Our starting design was an 87-residue minibinder that laid its first and third helices against the transposon Tn916 excisionase from Selenomonadaceae.

Target sequence: MKTEIAPEAKYCMTVEEAAAYFNVGIKRLICLLESPEGADLMLMVGVKRLVKRKKMEQYLDRLYSL

Starting design: HPSSEEEAAEQLRRDKEDLVELANKLANFLVKVAKKGSASEDDKREFRNIMNAIMRKVRKSPEVARIFREFVEENREELEEFERLAQ

Predicted starting complex, target first:
């Protein structure tokens, strides 16, 4: 039986997990990941987009820092 | 009857998926050990097992190796903390 990994402990998460964890609309998140600004936040596995948690945290910190 | 190119792409997809699962497992493991503040002999064995599995995937392709190198860069402090605790 696999143990569930808490989102704050993951290296990569699904777009759905990231939308919930970061409290961001899923359409807005997908738009970001498809943009040049968001390219570093994403890892492709086949056709699936995964979000690199630490990269996303760093990105959001930059947007909301004073 | 998939082509050779299709077989290679599917194998790469599987190897990337496996690497991501191992990376999440390693990241979670590092958090758990850091919260304990110590690394038991069981913890050292688990680290070795996870790393061996990762290295088997890394050897298979440059793309998988690049993914792991980025993991190491993003988690350098956590890895260094584990090494300190495991001494």
């Amino acid at each position: 039986m696999k143990t569930e990994i808490a989102p704050e402990a993951k290296y990569c998460m699904t777009v759905e997990e990231a939308a919930a964890y970061f409290n961001v609309g899923i359409k807005r998140l997908i738009c970001l990941l498809e943009s040049p600004e968001g390219a570093d936040l994403m890892l492709m596995v086949g056709v699936k987009r995964l979000v690199k948690r630490k990269k996303m945290e760093q990105y959001l910190d930059r947007l909301y820092s004073l | 009857h998939p082509s050779s190119e299709e077989e290679a792409a599917e194998q790469l997809r599987r190897d990337k998926e496996d690497l991501v699962e191992l990376a999440n497992k390693l990241a979670n493991f590092l958090v758990k050990v850091a919260k304990k503040g110590s690394a038991s002999e069981d913890d050292k064995r688990e680290f070795r097992n996870i790393m061996n599995a990762i290295m088997r995937k890394v050897r298979k392709s440059p793309e998988v190796a690049r993914i792991f190198r980025e993991f190491v860069e993003e988690n350098r402090e956590e890895l260094e903390e584990f090494e300190r605790l495991a001494q």

On helix 1, Arg13, Lys16 and Val20 met the target's strands, while Asn24 and Asn28 sat along target residues 5 to 12. Helix 3 brought Ile67 to target Leu43, Phe71 to target Tyr11, and Glu70, Glu74 and Glu78 to a cluster of target lysines.

Every structure and outcome here was computed, not measured. Each step mutated the best design so far, which we'll call the template.

## Step 1: Both helices

We began with Arg13Lys, Ala23Gly and Phe71Tyr. Arg13 lay against target Val45 and Gly46; Ala23 grazed target Tyr11, and Phe71 rested on it. The trio was expected to weaken binding greatly. Those contacts all persisted, so they don't explain the drop, though glycine may have loosened the helix.

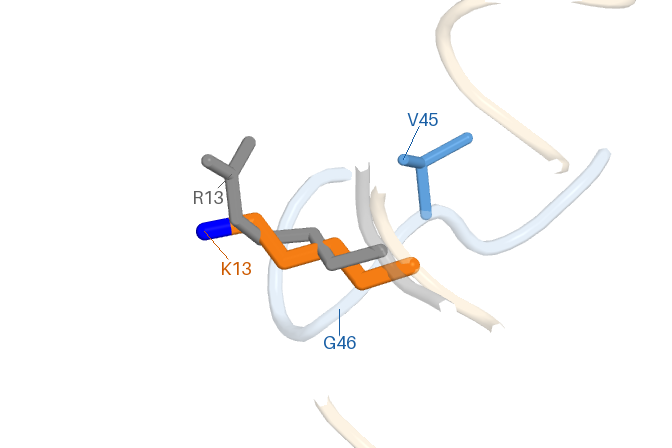
Arg13Lys beside target Val45 and Gly46, with the old side chain gray, the new one orange and target residues blue. The close-ups each come from a single predicted structure, whose polar contacts are dashed; the text goes by what most predictions agree on, which may be fewer bonds.

## Step 2: Positions 20, 24 and 71

Next came Val20Leu, Asn24Phe and Phe71Val. Val20 touched target Leu50, Phe71 touched target Tyr11, and Asn24 hydrogen-bonded to the target backbone at Tyr11 and Cys12. The modelled complex appeared far less stable than the template's. No reliable pose emerged. Phenylalanine cannot make asparagine's hydrogen bonds, which is one possible cause.

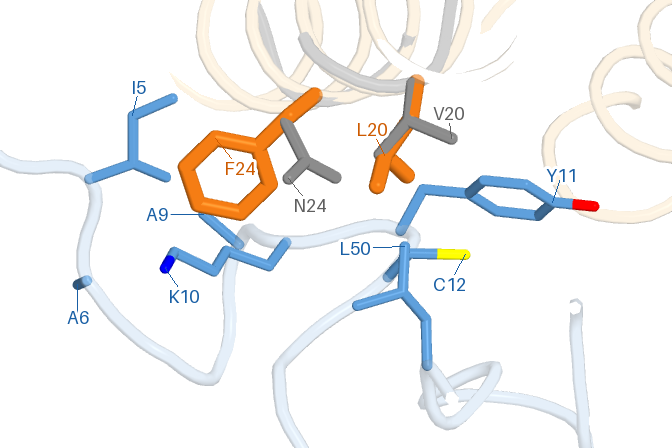
Asn24Phe and Val20Leu, overlaid on the earlier pose, near target Tyr11, Cys12 and Leu50.

## Step 3: A hydroxyl

Ala27Ser changed a residue that only brushed target Ala9 and Tyr11. Predicted binding improved, and this became the template. The serine hydrogen-bonded to the backbone of target Ala9, which also gained a backbone bond with binder Asn28 and contact with binder Val31. The small hydroxyl probably helped seat the helix.

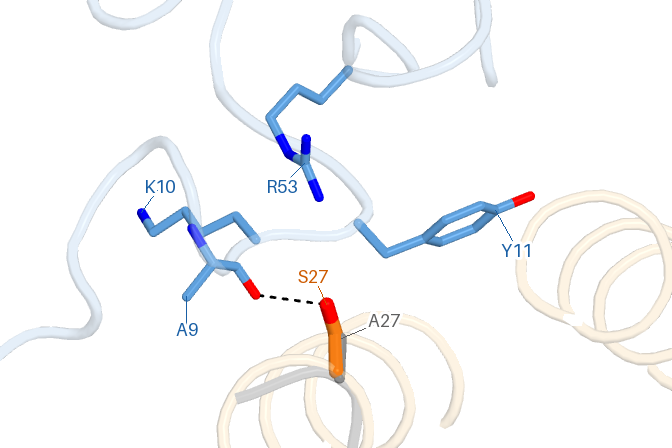
Ala27Ser near target Ala9 and Tyr11.

## Step 4: Valines and a proline

Then we had Asn28Val, Phe71Val and Glu74Pro. Asn28 held target Ile5 and Ala9, Phe71 met target Tyr11, and Glu74 formed a salt bridge with target Lys55. The computed verdict was destabilizing. The bridge vanished, Val28 touched target Glu8 instead, and binder Arg13 and Lys16 lost contacts. Proline may also have distorted helix 3.

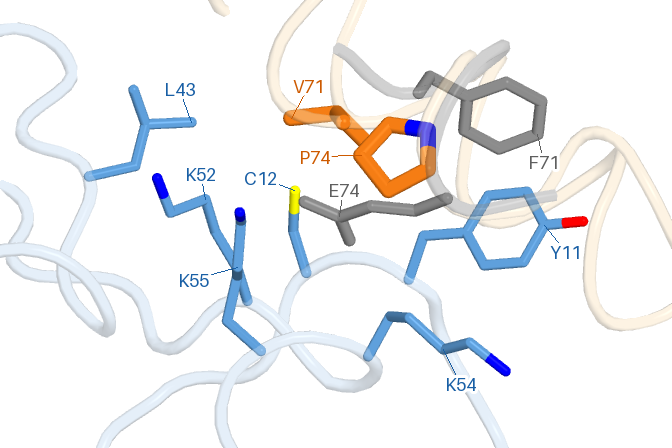
Glu74Pro and Phe71Val near target Tyr11, Lys54 and Lys55.

## Step 5: Position 16

Lys16Met replaced a lysine that touched target Val45 and hydrogen-bonded to the backbone of target Met44. It was expected to leave binding about as it was, so the template stayed. Methionine lost the bond but still covered Val45, suggesting that nonpolar contact sufficed.

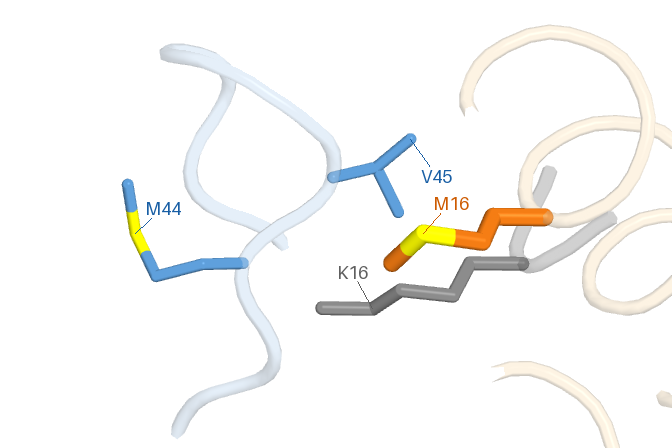
Lys16Met beside target Met44 and Val45.

## Step 6: Three polar residues

Asn24Met, Glu74Tyr and Glu78Gln replaced the backbone-binding asparagine and the partners of target Lys55 and Lys54. Carrying these, the predicted complex looked much less stable. The binder could not be placed with confidence, plausibly because both helices lost polar anchors together.

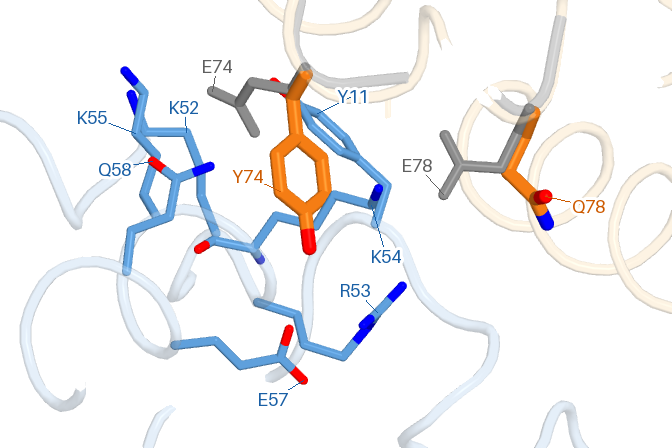
Glu74Tyr and Glu78Gln, overlaid on the earlier pose, near target Lys54 and Lys55.

## Step 7: Position 24

Asn24Ser altered only the asparagine, which lay on target Lys10 and bonded to target Tyr11 and Cys12. Computed binding worsened sharply. Serine kept just the Tyr11 bond, and binder contacts with target Ala9 and Leu50 slipped. It was probably too short to span both backbone sites.

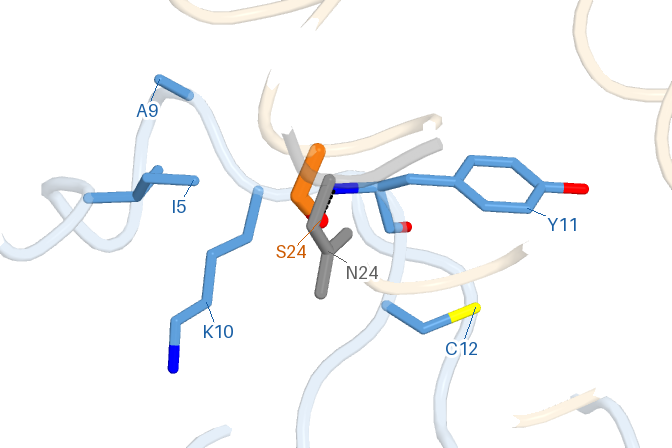
Asn24Ser beside target Lys10, Tyr11 and Cys12.

## Step 8: Charge at position 25

Lys25Glu reversed a charge that hardly reached target Ile5. The prediction came back neutral, and the lysine stayed. Glutamate was equally peripheral, which likely explains the indifference.

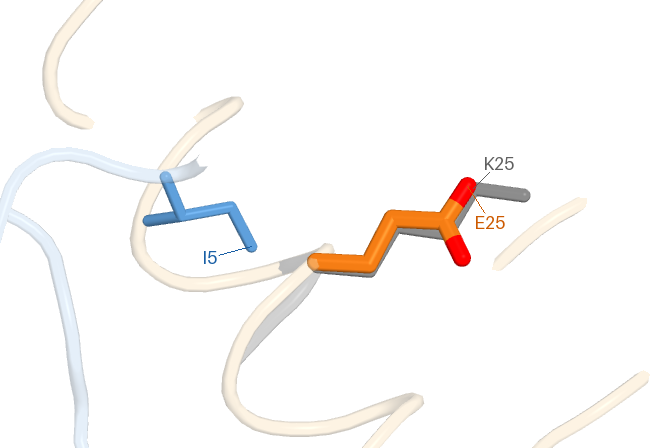
Lys25Glu near target Ile5.

## Step 9: A histidine

Ser27His swapped out the serine bonded to target Ala9. It was expected to weaken binding. Histidine kept that bond, but binder Asn28 lost its backbone bond to Ala9 and binder Val31 lost contact. The ring may have displaced its neighbours without offering enough in return.

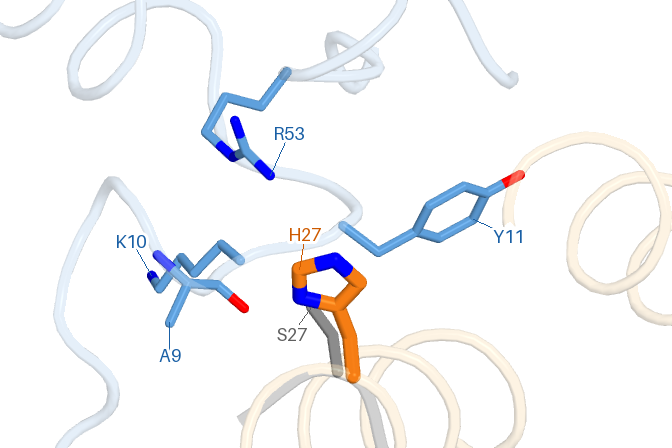
Ser27His near target Ala9 and Tyr11.

## Step 10: Positions 23, 28 and 70

Now consider Ala23Ile, Asn28His and Glu70Arg. Ala23 rested on target Tyr11, Asn28 on target Ile5 and Ala9, and Glu70 paired with target Lys52. The modelled complex appeared less stable than the template's. Positions 23 and 28 kept their contacts, but Arg70 now faced a like charge, and binder Arg13 and Lys16 lost contacts. Repulsion is a plausible contributor.

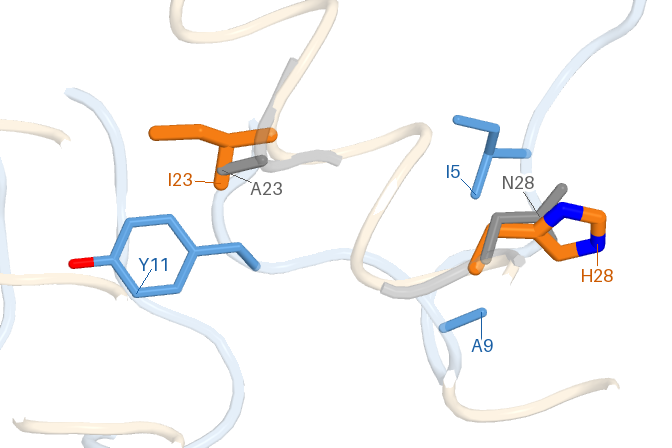
Asn28His and Ala23Ile near target Ile5, Ala9 and Tyr11.

## Step 11: Charge at position 74

Glu74Arg replaced the glutamate that engaged target Lys54 and Lys55. Predicted binding fell steeply. The pose shifted, and the arginine found no steady partner, presumably because the lysine cluster repelled it.

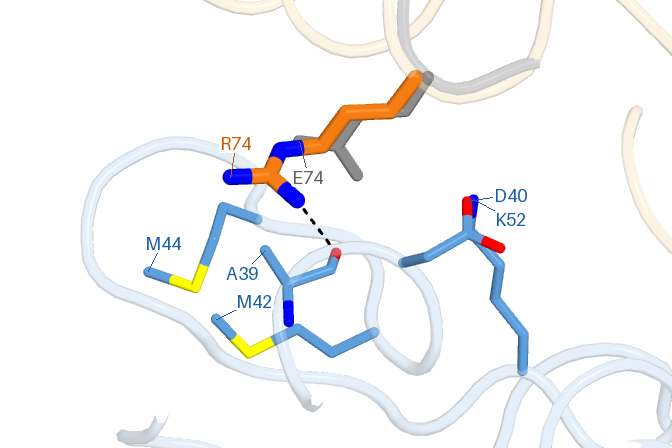
Glu74Arg, with the old binder overlaid on the new pose, near target Asp40 and Lys52.

## Step 12: Along helix 1

Arg13Glu, Lys16Met and Ala23Leu came together. Arg13 and Lys16 had covered target residues 44 to 46, and Ala23 touched target Tyr11. The computed verdict was stabilizing, and all three entered the template.

Glu13 made little contact, Met16 and binder Glu17 lay against target Val45, and Leu23 rested on target Tyr11, which binder Glu74 also engaged. Leucine may cover that ring better than alanine. Lys16Met alone had been neutral, but we can't assign the gain to any one mutation.

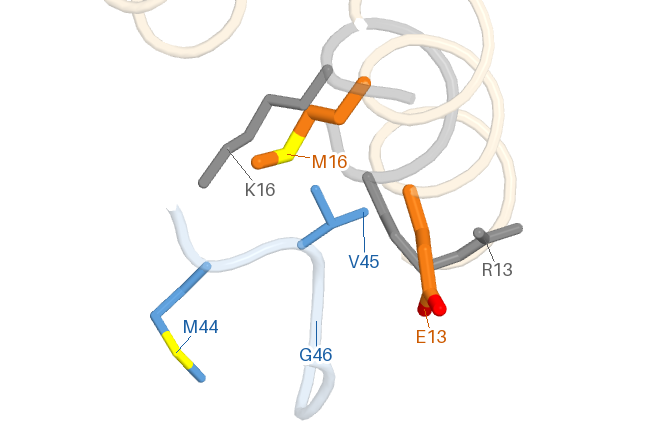
Arg13Glu and Lys16Met beside target Met44, Val45 and Gly46.

## Step 13: Positions 7, 10 and 64

Glu7Lys, Glu10Arg and Val64Leu changed residues with no lasting target contact. They were expected to leave binding much the same, and were not kept. The replacements also stayed clear of the target, the likely reason.

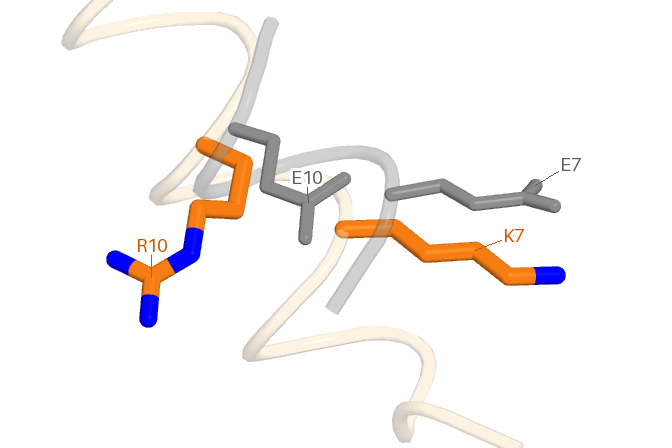
Glu7Lys and Glu10Arg, with no target residue close enough to draw.

## Step 14: Three hydrophobic residues

Val20Ile, Lys25Val and Ser27Phe followed. Val20 touched target Leu50, Lys25 skimmed target Ile5, and Ser27 bonded to target Ala9. The predicted complex appeared about as stable as the template's, so the template stood. Ile20 additionally reached target Cys12 and Leu43, while Phe27 leaned on Ala9 without the hydrogen bond. Extra packing may have offset the lost bonding.

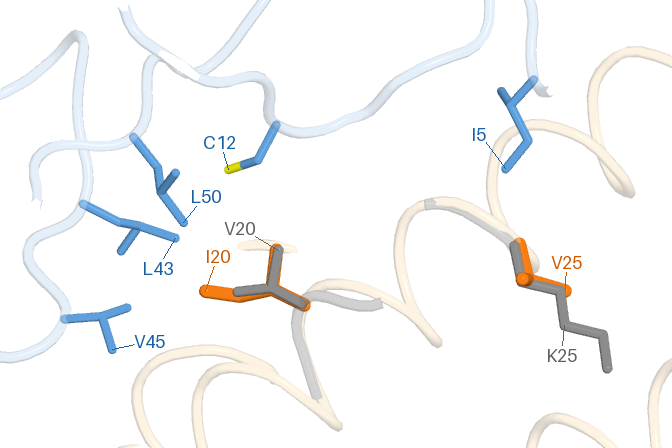
Val20Ile and Lys25Val near target Ile5, Cys12, Leu43 and Leu50.

## Step 15: Positions 16, 70 and 74

Here we had Met16His, Glu70Pro and Glu74Asp. Met16 covered target Val45, and both glutamates now paired with target Lys52. Modelled binding worsened. His16 kept its contact and Asp74 its bridge, but Asp74 no longer reached target Lys55, and Pro70 made no bridge. Those losses, or proline's strain on the helix, could account for it.

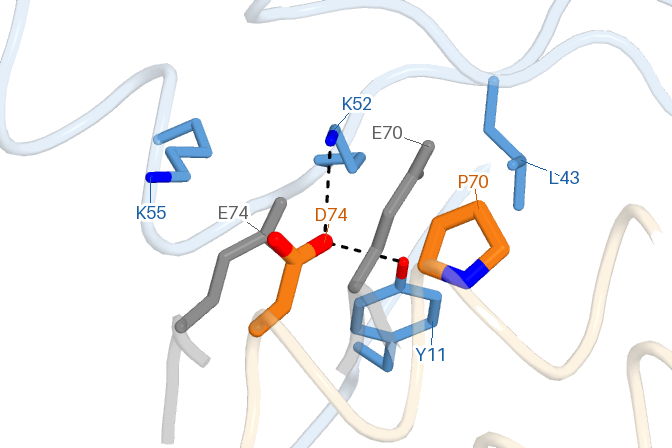
Glu74Asp and Glu70Pro near target Tyr11, Lys52 and Lys55.

## Step 16: An alanine

Lys25Ala trimmed the side chain that skimmed target Ile5. The predicted effect was neutral, and the template was unchanged. Alanine also scarcely met Ile5, again suggesting a tolerant position.

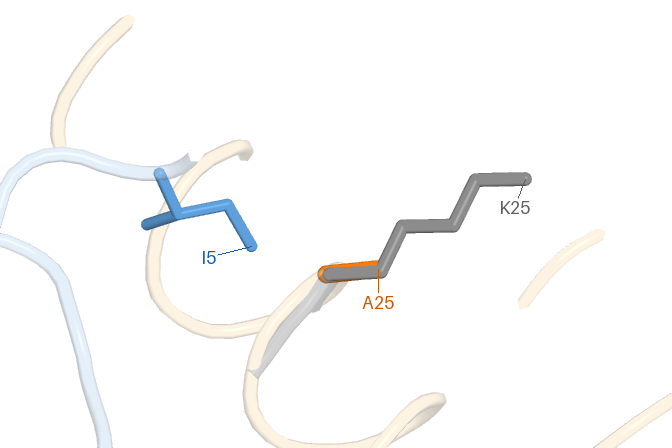
Lys25Ala near target Ile5.

## Step 17: Facing the strands

Next were Glu13Met, Val20Trp and Ile67Leu. Glu13 grazed target Val45 and Gly46, Val20 met target Leu50, and Ile67 met target Leu43. The set was expected to weaken binding severely. Yet Met13 made closer contact, Trp20 added target Cys12 and Val45, and Leu67 kept its partner, although binder Glu74 stopped packing against target Tyr11. The contacts hardly explain this; perhaps tryptophan crowded the interface.

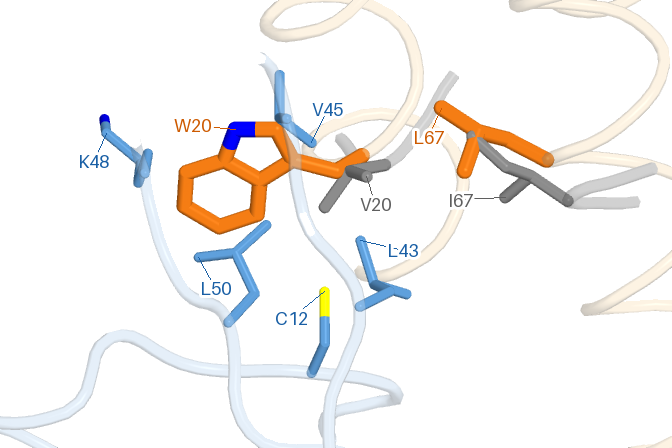
Val20Trp and Ile67Leu near target Cys12, Leu43, Val45 and Leu50.

## Step 18: Positions 9, 23 and 27

Take Ala9Leu, Leu23Ala and Ser27Ala. The binder's Ala9 had no steady partner, Leu23 covered target Tyr11, and Ser27 bonded to the target's Ala9. The computed complex appeared less stable than the template's. Leu9 stayed unengaged and both new alanines made only glancing contact, so the hold on that stretch probably loosened.

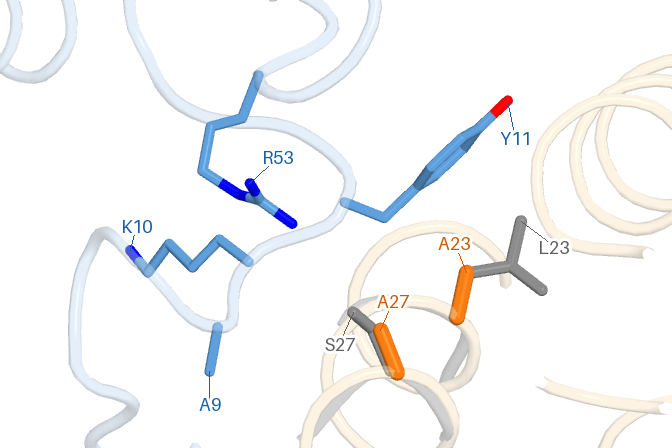
Ser27Ala and Leu23Ala near target Ala9 and Tyr11.

## What the target wants

The best predicted design came from step 12 and carried Arg13Glu, Lys16Met, Ala23Leu and Ala27Ser.

Final design: HPSSEEEAAEQLERDMEDLVELLNKLSNFLVKVAKKGSASEDDKREFRNIMNAIMRKVRKSPEVARIFREFVEENREELEEFERLAQ

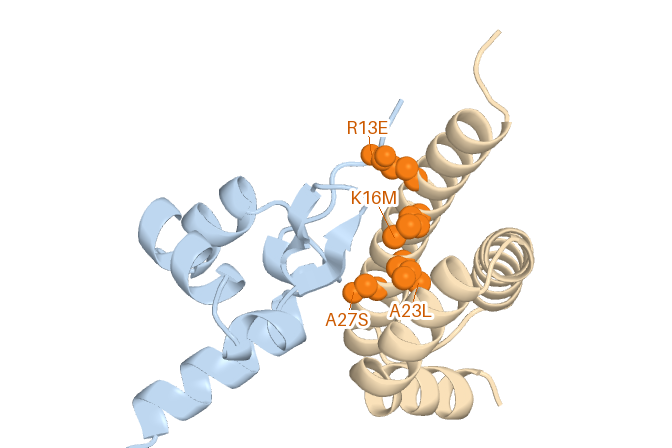
The final complex, with the target pale blue, the binder pale orange and side chains that differ from the start as orange spheres.

So what should we take away? The predictions favored compact polar side chains that bond to the target backbone between Ala9 and Cys12: asparagine at binder position 24 above all, and serine at 27, with Asn28 alongside. They also favored glutamates at 70, 74 and 78 facing target Lys52, Lys54 and Lys55, with the clearest evidence at 74.

Around these anchors, the preferred model used nonpolar packing: binder Met16 on target Val45, Val20 on target Leu50, Ile67 on target Leu43, and Leu23 and Phe71 on target Tyr11. Binder positions 7, 10, 25 and 64 tolerated the mutations tried.

The predictions argued against replacing Asn24, putting histidine at 27, or pointing positive charge at the lysines. Less certainly, since these came only in combinations, they disfavored glycine or proline within the binding helices and tryptophan at 20.